The starting design is a 122-residue nanobody (VHH) directed at a copper resistance CopC family protein from Solirubrobacterales. All structures and binding effects described here come from computation, not from measurement.

Target sequence: MRSASARASLPAARGTAAALAVLGTLALGVATADAHTEVSSTSPRAGGTASTSVQTVKVTFTGQVKSGTIVVTRGGTTVSRGRGGLDQTNVKRIKVGLRSGLKAGRYTARWTAVAADGHHQSGSFTFRLKKR

Starting nanobody: QVQLQESGGGSVQAGGSLKLSCAASGRSISNYDIGWFRQAPGQDREFVATIEDNGDTDYADSVKGRFTISRDNAKNTGYLQMNSLKPEDTAVYYCAAERASSWGGEIPDLYWGQGTQVTVSS

Predicted starting complex, target first:
Amino acid sequence: MRSASARASLPAARGTAAALAVLGTLALGVATADAHTEVSSTSPRAGGTASTSVQTVKVTFTGQVKSGTIVVTRGGTTVSRGRGGLDQTNVKRIKVGLRSGLKAGRYTARWTAVAADGHHQSGSFTFRLKKR
Amino acid sequence: QVQLQESGGGSVQAGGSLKLSCAASGRSISNYDIGWFRQAPGQDREFVATIEDNGDTDYADSVKGRFTISRDNAKNTGYLQMNSLKPEDTAVYYCAAERASSWGGEIPDLYWGQGTQVTVSS
């Protein structure tokens, strides 16, 4: 029997490759969707518009975080000051300060966080700034 | 410098209510976020609630629906109304204030009160 049935032709079939492809591609986008804590809000709002006078970028989670960082860039240039950290009055929030003199345009915030149970997460969002 | 003084603690039976105050002096706290934390013996300090300079609030899940944080900037004071108190709410309660525009974790503009005891008996 030439069948290819045999392992040969398709083993791979085996579905191993296919399964990997499916899992790999779809899972990538939301590795940060940990059930222990998720992003509940951002300031500026993700996909939203705010004033160039904004001084702080914040990420608020559904649960407690022990630590985290935020780096904000515009066109590859870092505009955040330092790495940020935990909001000292809200353990569900991390924040970072921005330098003054921000230009209108599109900004990207990239963040990391360690949840209270030790899980590491990361993500990003964009927002726009405009003058008054 | 900002000094924070808590008051309103005491003993109450389960199901009762207390209202804590956090009076600030030294400068206006209108540009500060105000937080309440608590610590029971042998435990780490636990987040309870926060109110931002703009009035937005957030709560720990364990107190949501029972506690209400508020502020009165004219009196330079934050408040924590605690209703439906349970024995597990027994702790020293601390207020904290951090400048709302701080950089997070790296800014020394954070102040703590000395704490006030809340005891809830069954």

Residues are numbered sequentially along each chain, not by an antibody scheme, and every mutation is in the binder.

The nanobody sits over the target loop running from R81 to K92 and the strands beside it. Binder D33, F37 and T50 gather around target T89, while binder F47 lies against target N90 and V91. Acidic binder residues form salt bridges nearby: E52 with target K58 and R93, D58 with target K92, and E98 with target K95. From CDR3, W103 rests on target R81 and G97, and L110 on target Q88. Each trial mutates the best design so far, called the template, and is judged against it.

## Trial 1: G35T

G35T is predicted to impair binding severely. Binder G35, in CDR1, only grazes target T89, and with threonine there the nanobody has no reliable placement. A likely reading is that glycine leaves room that a branched side chain would take away.

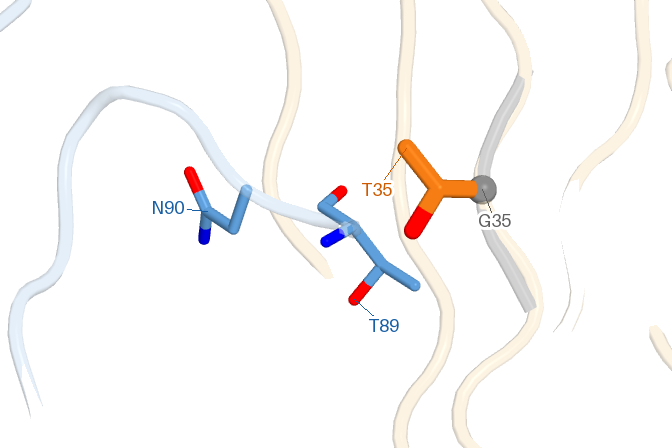
G35T overlaid on the template's pose, with the old residue in gray, the new in orange and target T89 and N90 in blue. Here and below, any dashes link polar atoms that lie close in one sampled model; only those that persist from model to model count as bonds in the text.

## Trial 2: E52W

Following E52W, the modelled complex is far less stable. The glutamate in CDR2 pairs with target K58 and R93, whereas the variant finds no convincing fit. Tryptophan removes the charge and adds a bulky ring, and either could upset this basic patch.

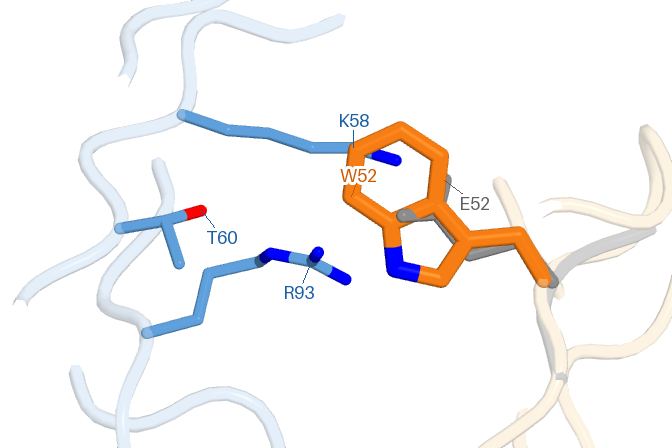
E52W overlaid on the template's pose, near target K58, T60 and R93.

## Trial 3: A100E

The computed effect of A100E on binding is a large reduction. Binder A100 lightly brushes target T56 and K95, so glutamate might seem a natural partner for the lysine. Yet the binding geometry becomes uncertain, and the alanine's sparse contacts do not explain why.

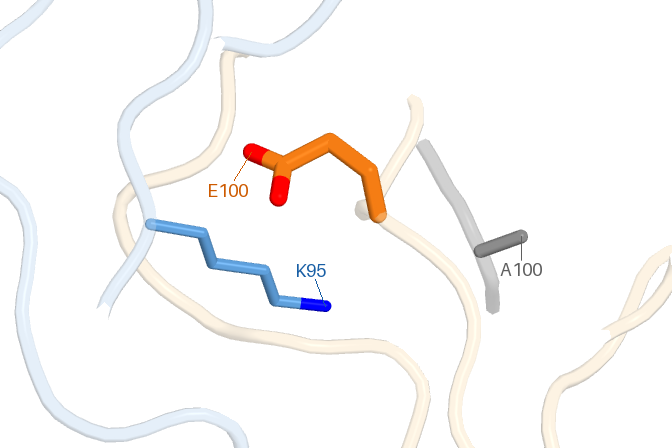
A100E superimposed on the template's pose, beside target K95.

## Trial 4: G105L

The binder with G105L is a weaker predicted hit than the template. Glycine skims target L86, while leucine makes no lasting target contact. Elsewhere, binder F47 gains packing against target T89, and binder D58 against target N90, so the contacts do not account for the decline. CDR3 may need glycine's backbone freedom here.

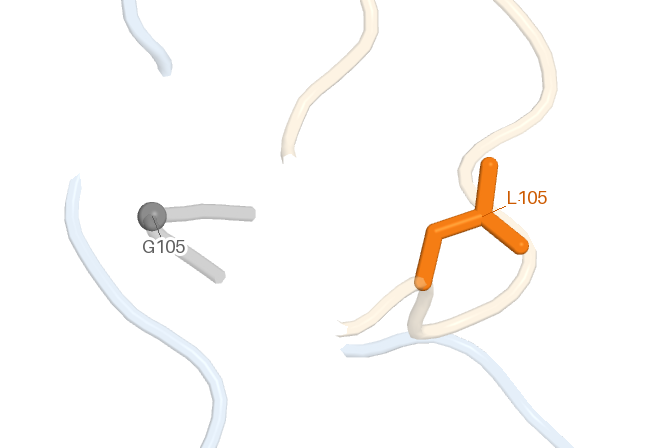
G105L with the old binder overlaid on the new pose and no target residue near enough to draw.

## Trial 5: G35R

G35R brings a probable large impairment in modelled binding. The faint contact with target T89 gives way to an unsettled complex. As with threonine, lack of space is a plausible cause, and arginine adds a charge that would be costly to bury.

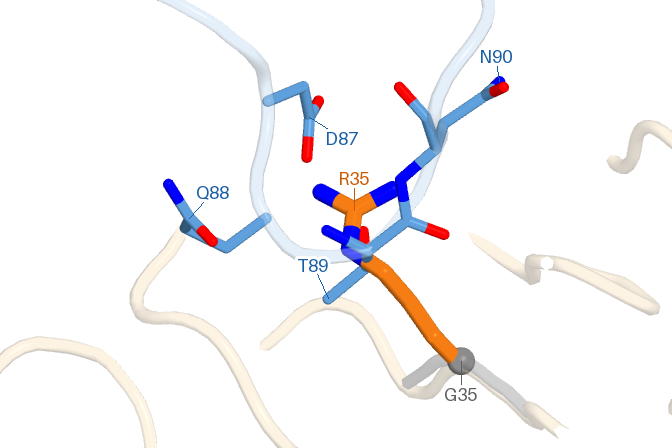
G35R overlaid on the template's pose, with target D87, Q88, T89 and N90.

## Trial 6: L110R

Following L110R, the complex is expected to be much less stable. Binder L110 leans on target Q88, and the arginine variant cannot be placed with confidence. A compact nonpolar side chain seems to support that glutamine better than a long, charged one.

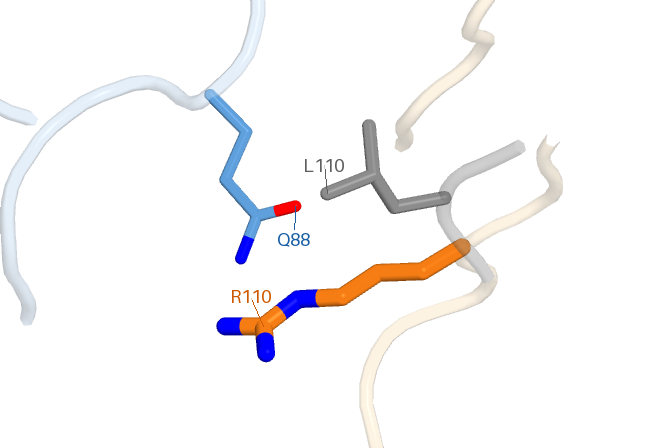
L110R beside target Q88.

## Trial 7: E98P

Judged against the template, E98P sharply reduces predicted binding. Binder E98 forms a salt bridge with target K95, lies against target Q88 and hydrogen-bonds to its backbone. Proline yields no dependable complex, probably because it gives up those polar interactions and constrains the base of CDR3.

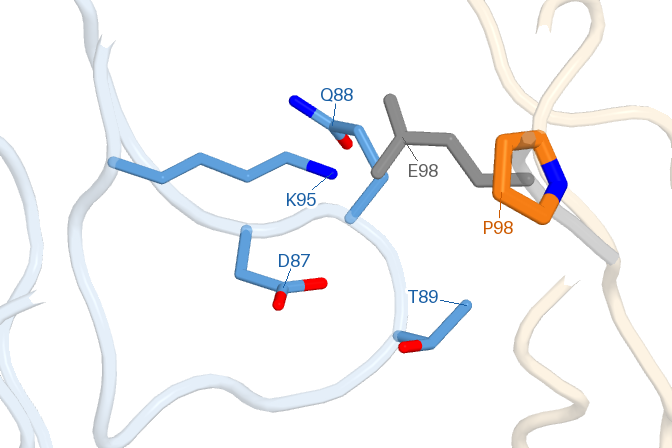
E98P superimposed on the template's pose, with target D87, Q88, T89 and K95.

## Trial 8: D33G

With D33G, the binder is predicted to be a weaker hit. Removing the aspartate ends a close approach to the similarly charged target D87, but most of the contact with target T89 goes too. Hydrogen bonds from binder T50 to target T89 and from binder D58 to target N90 also disappear, suggesting that D33 helps seat the loop.

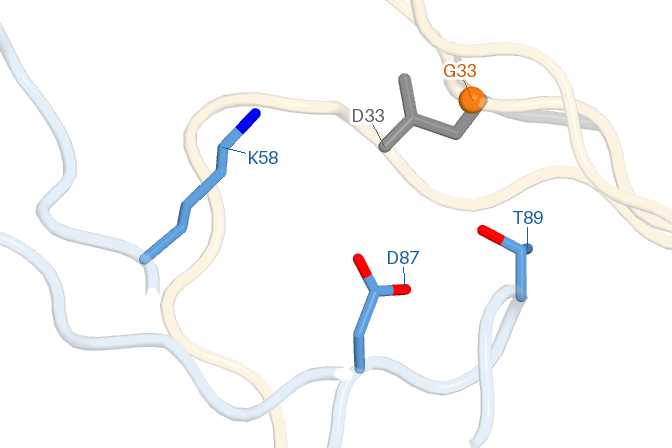
D33G near target K58, D87 and T89.

## Trial 9: E98W

For E98W, the prediction is a severe impairment. Glutamate engages target Q88 and K95, but tryptophan leaves the nanobody without a clear docking position. Together with E98P, this suggests that the acid's interactions outweigh any repulsion from target D87.

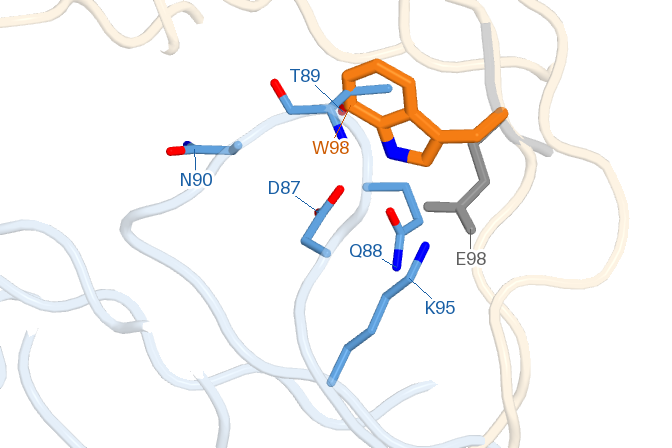
E98W overlaid on the template's pose, with target D87 through N90 and K95.

## Trial 10: T50S

Following T50S, the modelled complex is more stable. Threonine in CDR2 hydrogen-bonds to the side chain and backbone of target T89 and presses against both T89 and N90. Serine instead hydrogen-bonds to target N90 and nestles against it. Dropping a methyl group while keeping the hydroxyl may let the loop settle more comfortably. T50S is carried forward in the template.

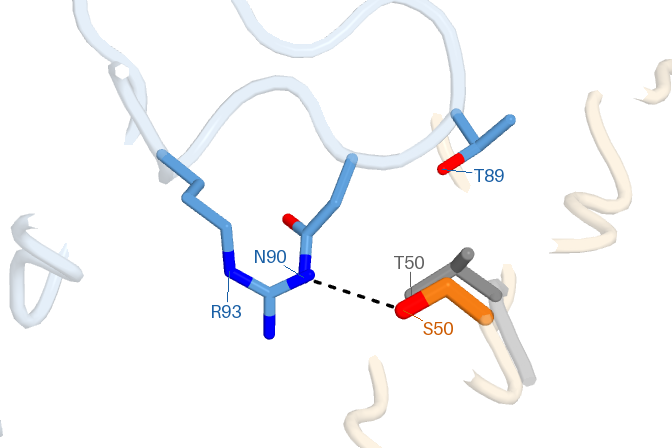
T50S with target T89, N90 and R93.

## Trial 11: G104E

The computed effect of G104E on binding is an improvement. Glycine hardly reaches target G84, whereas glutamate lies against target Q88 and forms a backbone-to-backbone hydrogen bond with target L86. Binder A100 gains a backbone hydrogen bond to target K95, while binder S101 loses its packing on target Q55.

The new glutamate forms no salt bridge, so the benefit may come from a better-seated CDR3 more than from charge. The template now carries T50S and G104E.

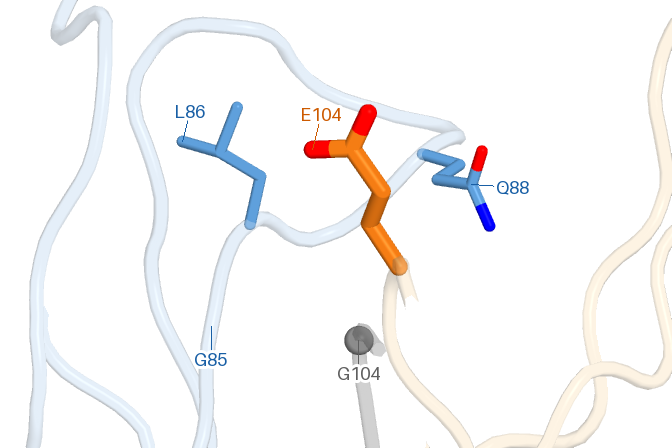
G104E with target G85, L86 and Q88.

## Trial 12: G35Q

The binder with G35Q is a far weaker predicted hit than the template. Glycine just reaches target T89, and glutamine leaves no trustworthy arrangement of the two proteins. Branched, charged and neutral polar replacements all fare alike, which points to size as the problem.

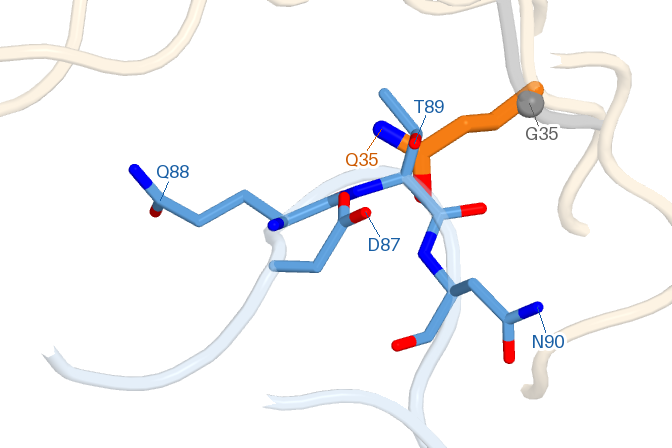
G35Q superimposed on the template's pose, with target D87, Q88, T89 and N90.

## Trial 13: S50T

S50T is a probable impairment to modelled binding. Restoring threonine recovers the hydrogen bonds to target T89 and gives up the one to target N90. The preference for serine therefore holds with G104E present, and a longer list of contacts need not mean a better fit. The template keeps S50.

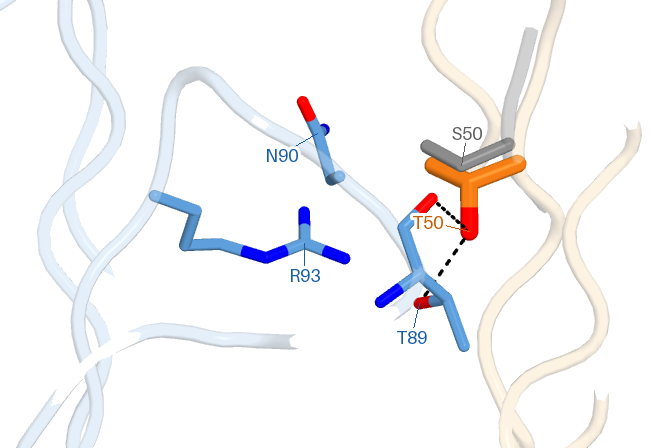
S50T with target T89, N90 and R93.

## Trial 14: D33R

Following D33R, the computed complex is far less stable. In the current template, binder D33 forms salt bridges with target K58 and K95 as well as touching target T89. The arginine variant has no well-defined placement, plausibly because both lysines repel its positive charge.

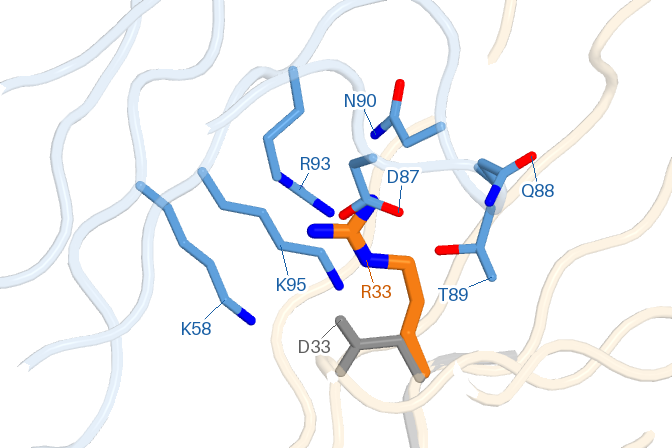
D33R overlaid on the template's pose, with target residues including K58, D87, T89 and K95.

## Trial 15: A100I

The predicted effect of A100I on binding is roughly neutral. Alanine's backbone hydrogen bond to target K95 is exchanged for one to target T56, and isoleucine rests against target Q55. Binder F47 meanwhile loses its packing on target T89. Gains and losses appear to cancel, and the template keeps alanine. Bulk alone thus seems a poor explanation for A100E, although that trial uses an earlier template.

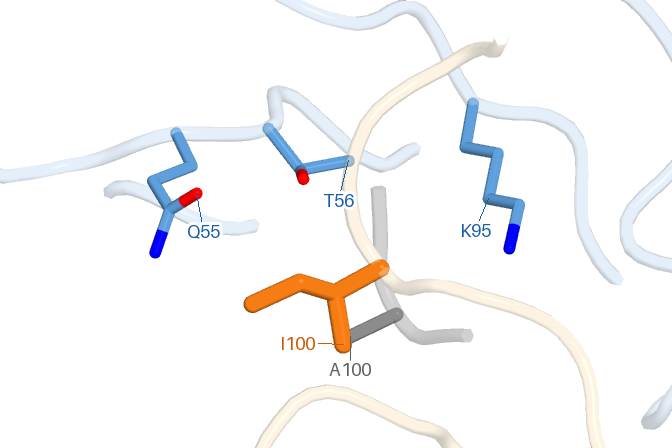
A100I with target Q55, T56 and K95.

## Trial 16: D33L

With D33L, the binder is expected to be a much weaker hit. Leucine resembles aspartate in shape but cannot pair with target K58 and K95, and no credible complex emerges. Glycine's milder penalty in the earlier template suggests that losing the acid hurts, and that a bulky substitute hurts more.

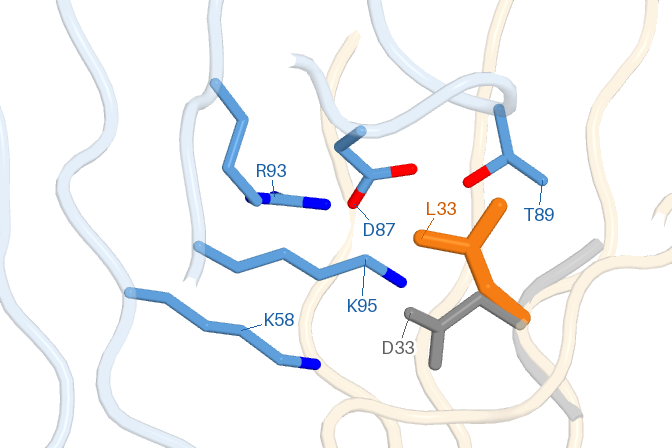
D33L superimposed on the template's pose, with target K58, D87, T89, R93 and K95.

## Trial 17: S50V

S50V is predicted to impair binding greatly. Serine hydrogen-bonds to target N90, while valine leaves the nanobody's position unresolved. Valine is branched like threonine and also lacks a hydroxyl, so the order of serine, then threonine, then valine is consistent with a tight, polar site.

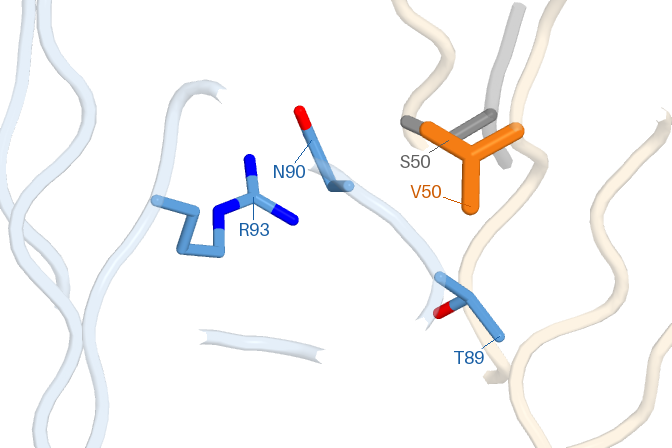
S50V with target T89, N90 and R93.

## The final design and what the target wants

The best design carries T50S and G104E. Its predicted binding is far better than that of the starting nanobody, and its interface is modelled with confidence.

Final nanobody: QVQLQESGGGSVQAGGSLKLSCAASGRSISNYDIGWFRQAPGQDREFVASIEDNGDTDYADSVKGRFTISRDNAKNTGYLQMNSLKPEDTAVYYCAAERASSWEGEIPDLYWGQGTQVTVSS

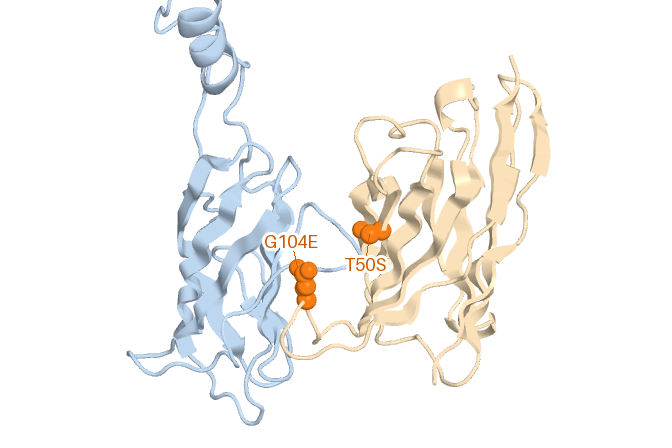
The whole final complex, with the target in pale blue, the binder in pale orange and the T50S and G104E side chains as orange spheres.

The predictions favor a binder that cradles the target loop around Q88, T89 and N90 and meets the neighboring basic residues with acids. Binder D33, E52 and E98 supply those acids to target K58, R93 and K95. Close to the loop, the preferred binder residues are glycine at 35, a small hydroxyl-bearing serine at 50 and a nonpolar leucine at 110.

In CDR3, the predictions favor glutamate at 104, lying along target L86 and Q88, and glycine at 105, while position 100 accepts alanine or isoleucine. Binder F37, F47 and W103 provide aromatic packing and binder D58 pairs with target K92, though no trial tests them.

The changes the predictions disfavor are adding a side chain at 35, placing a branched residue at 50, introducing glutamate at 100, leucine at 105 or arginine at 110, and removing the acids at 33, 52 or 98, even where they sit close to target D87.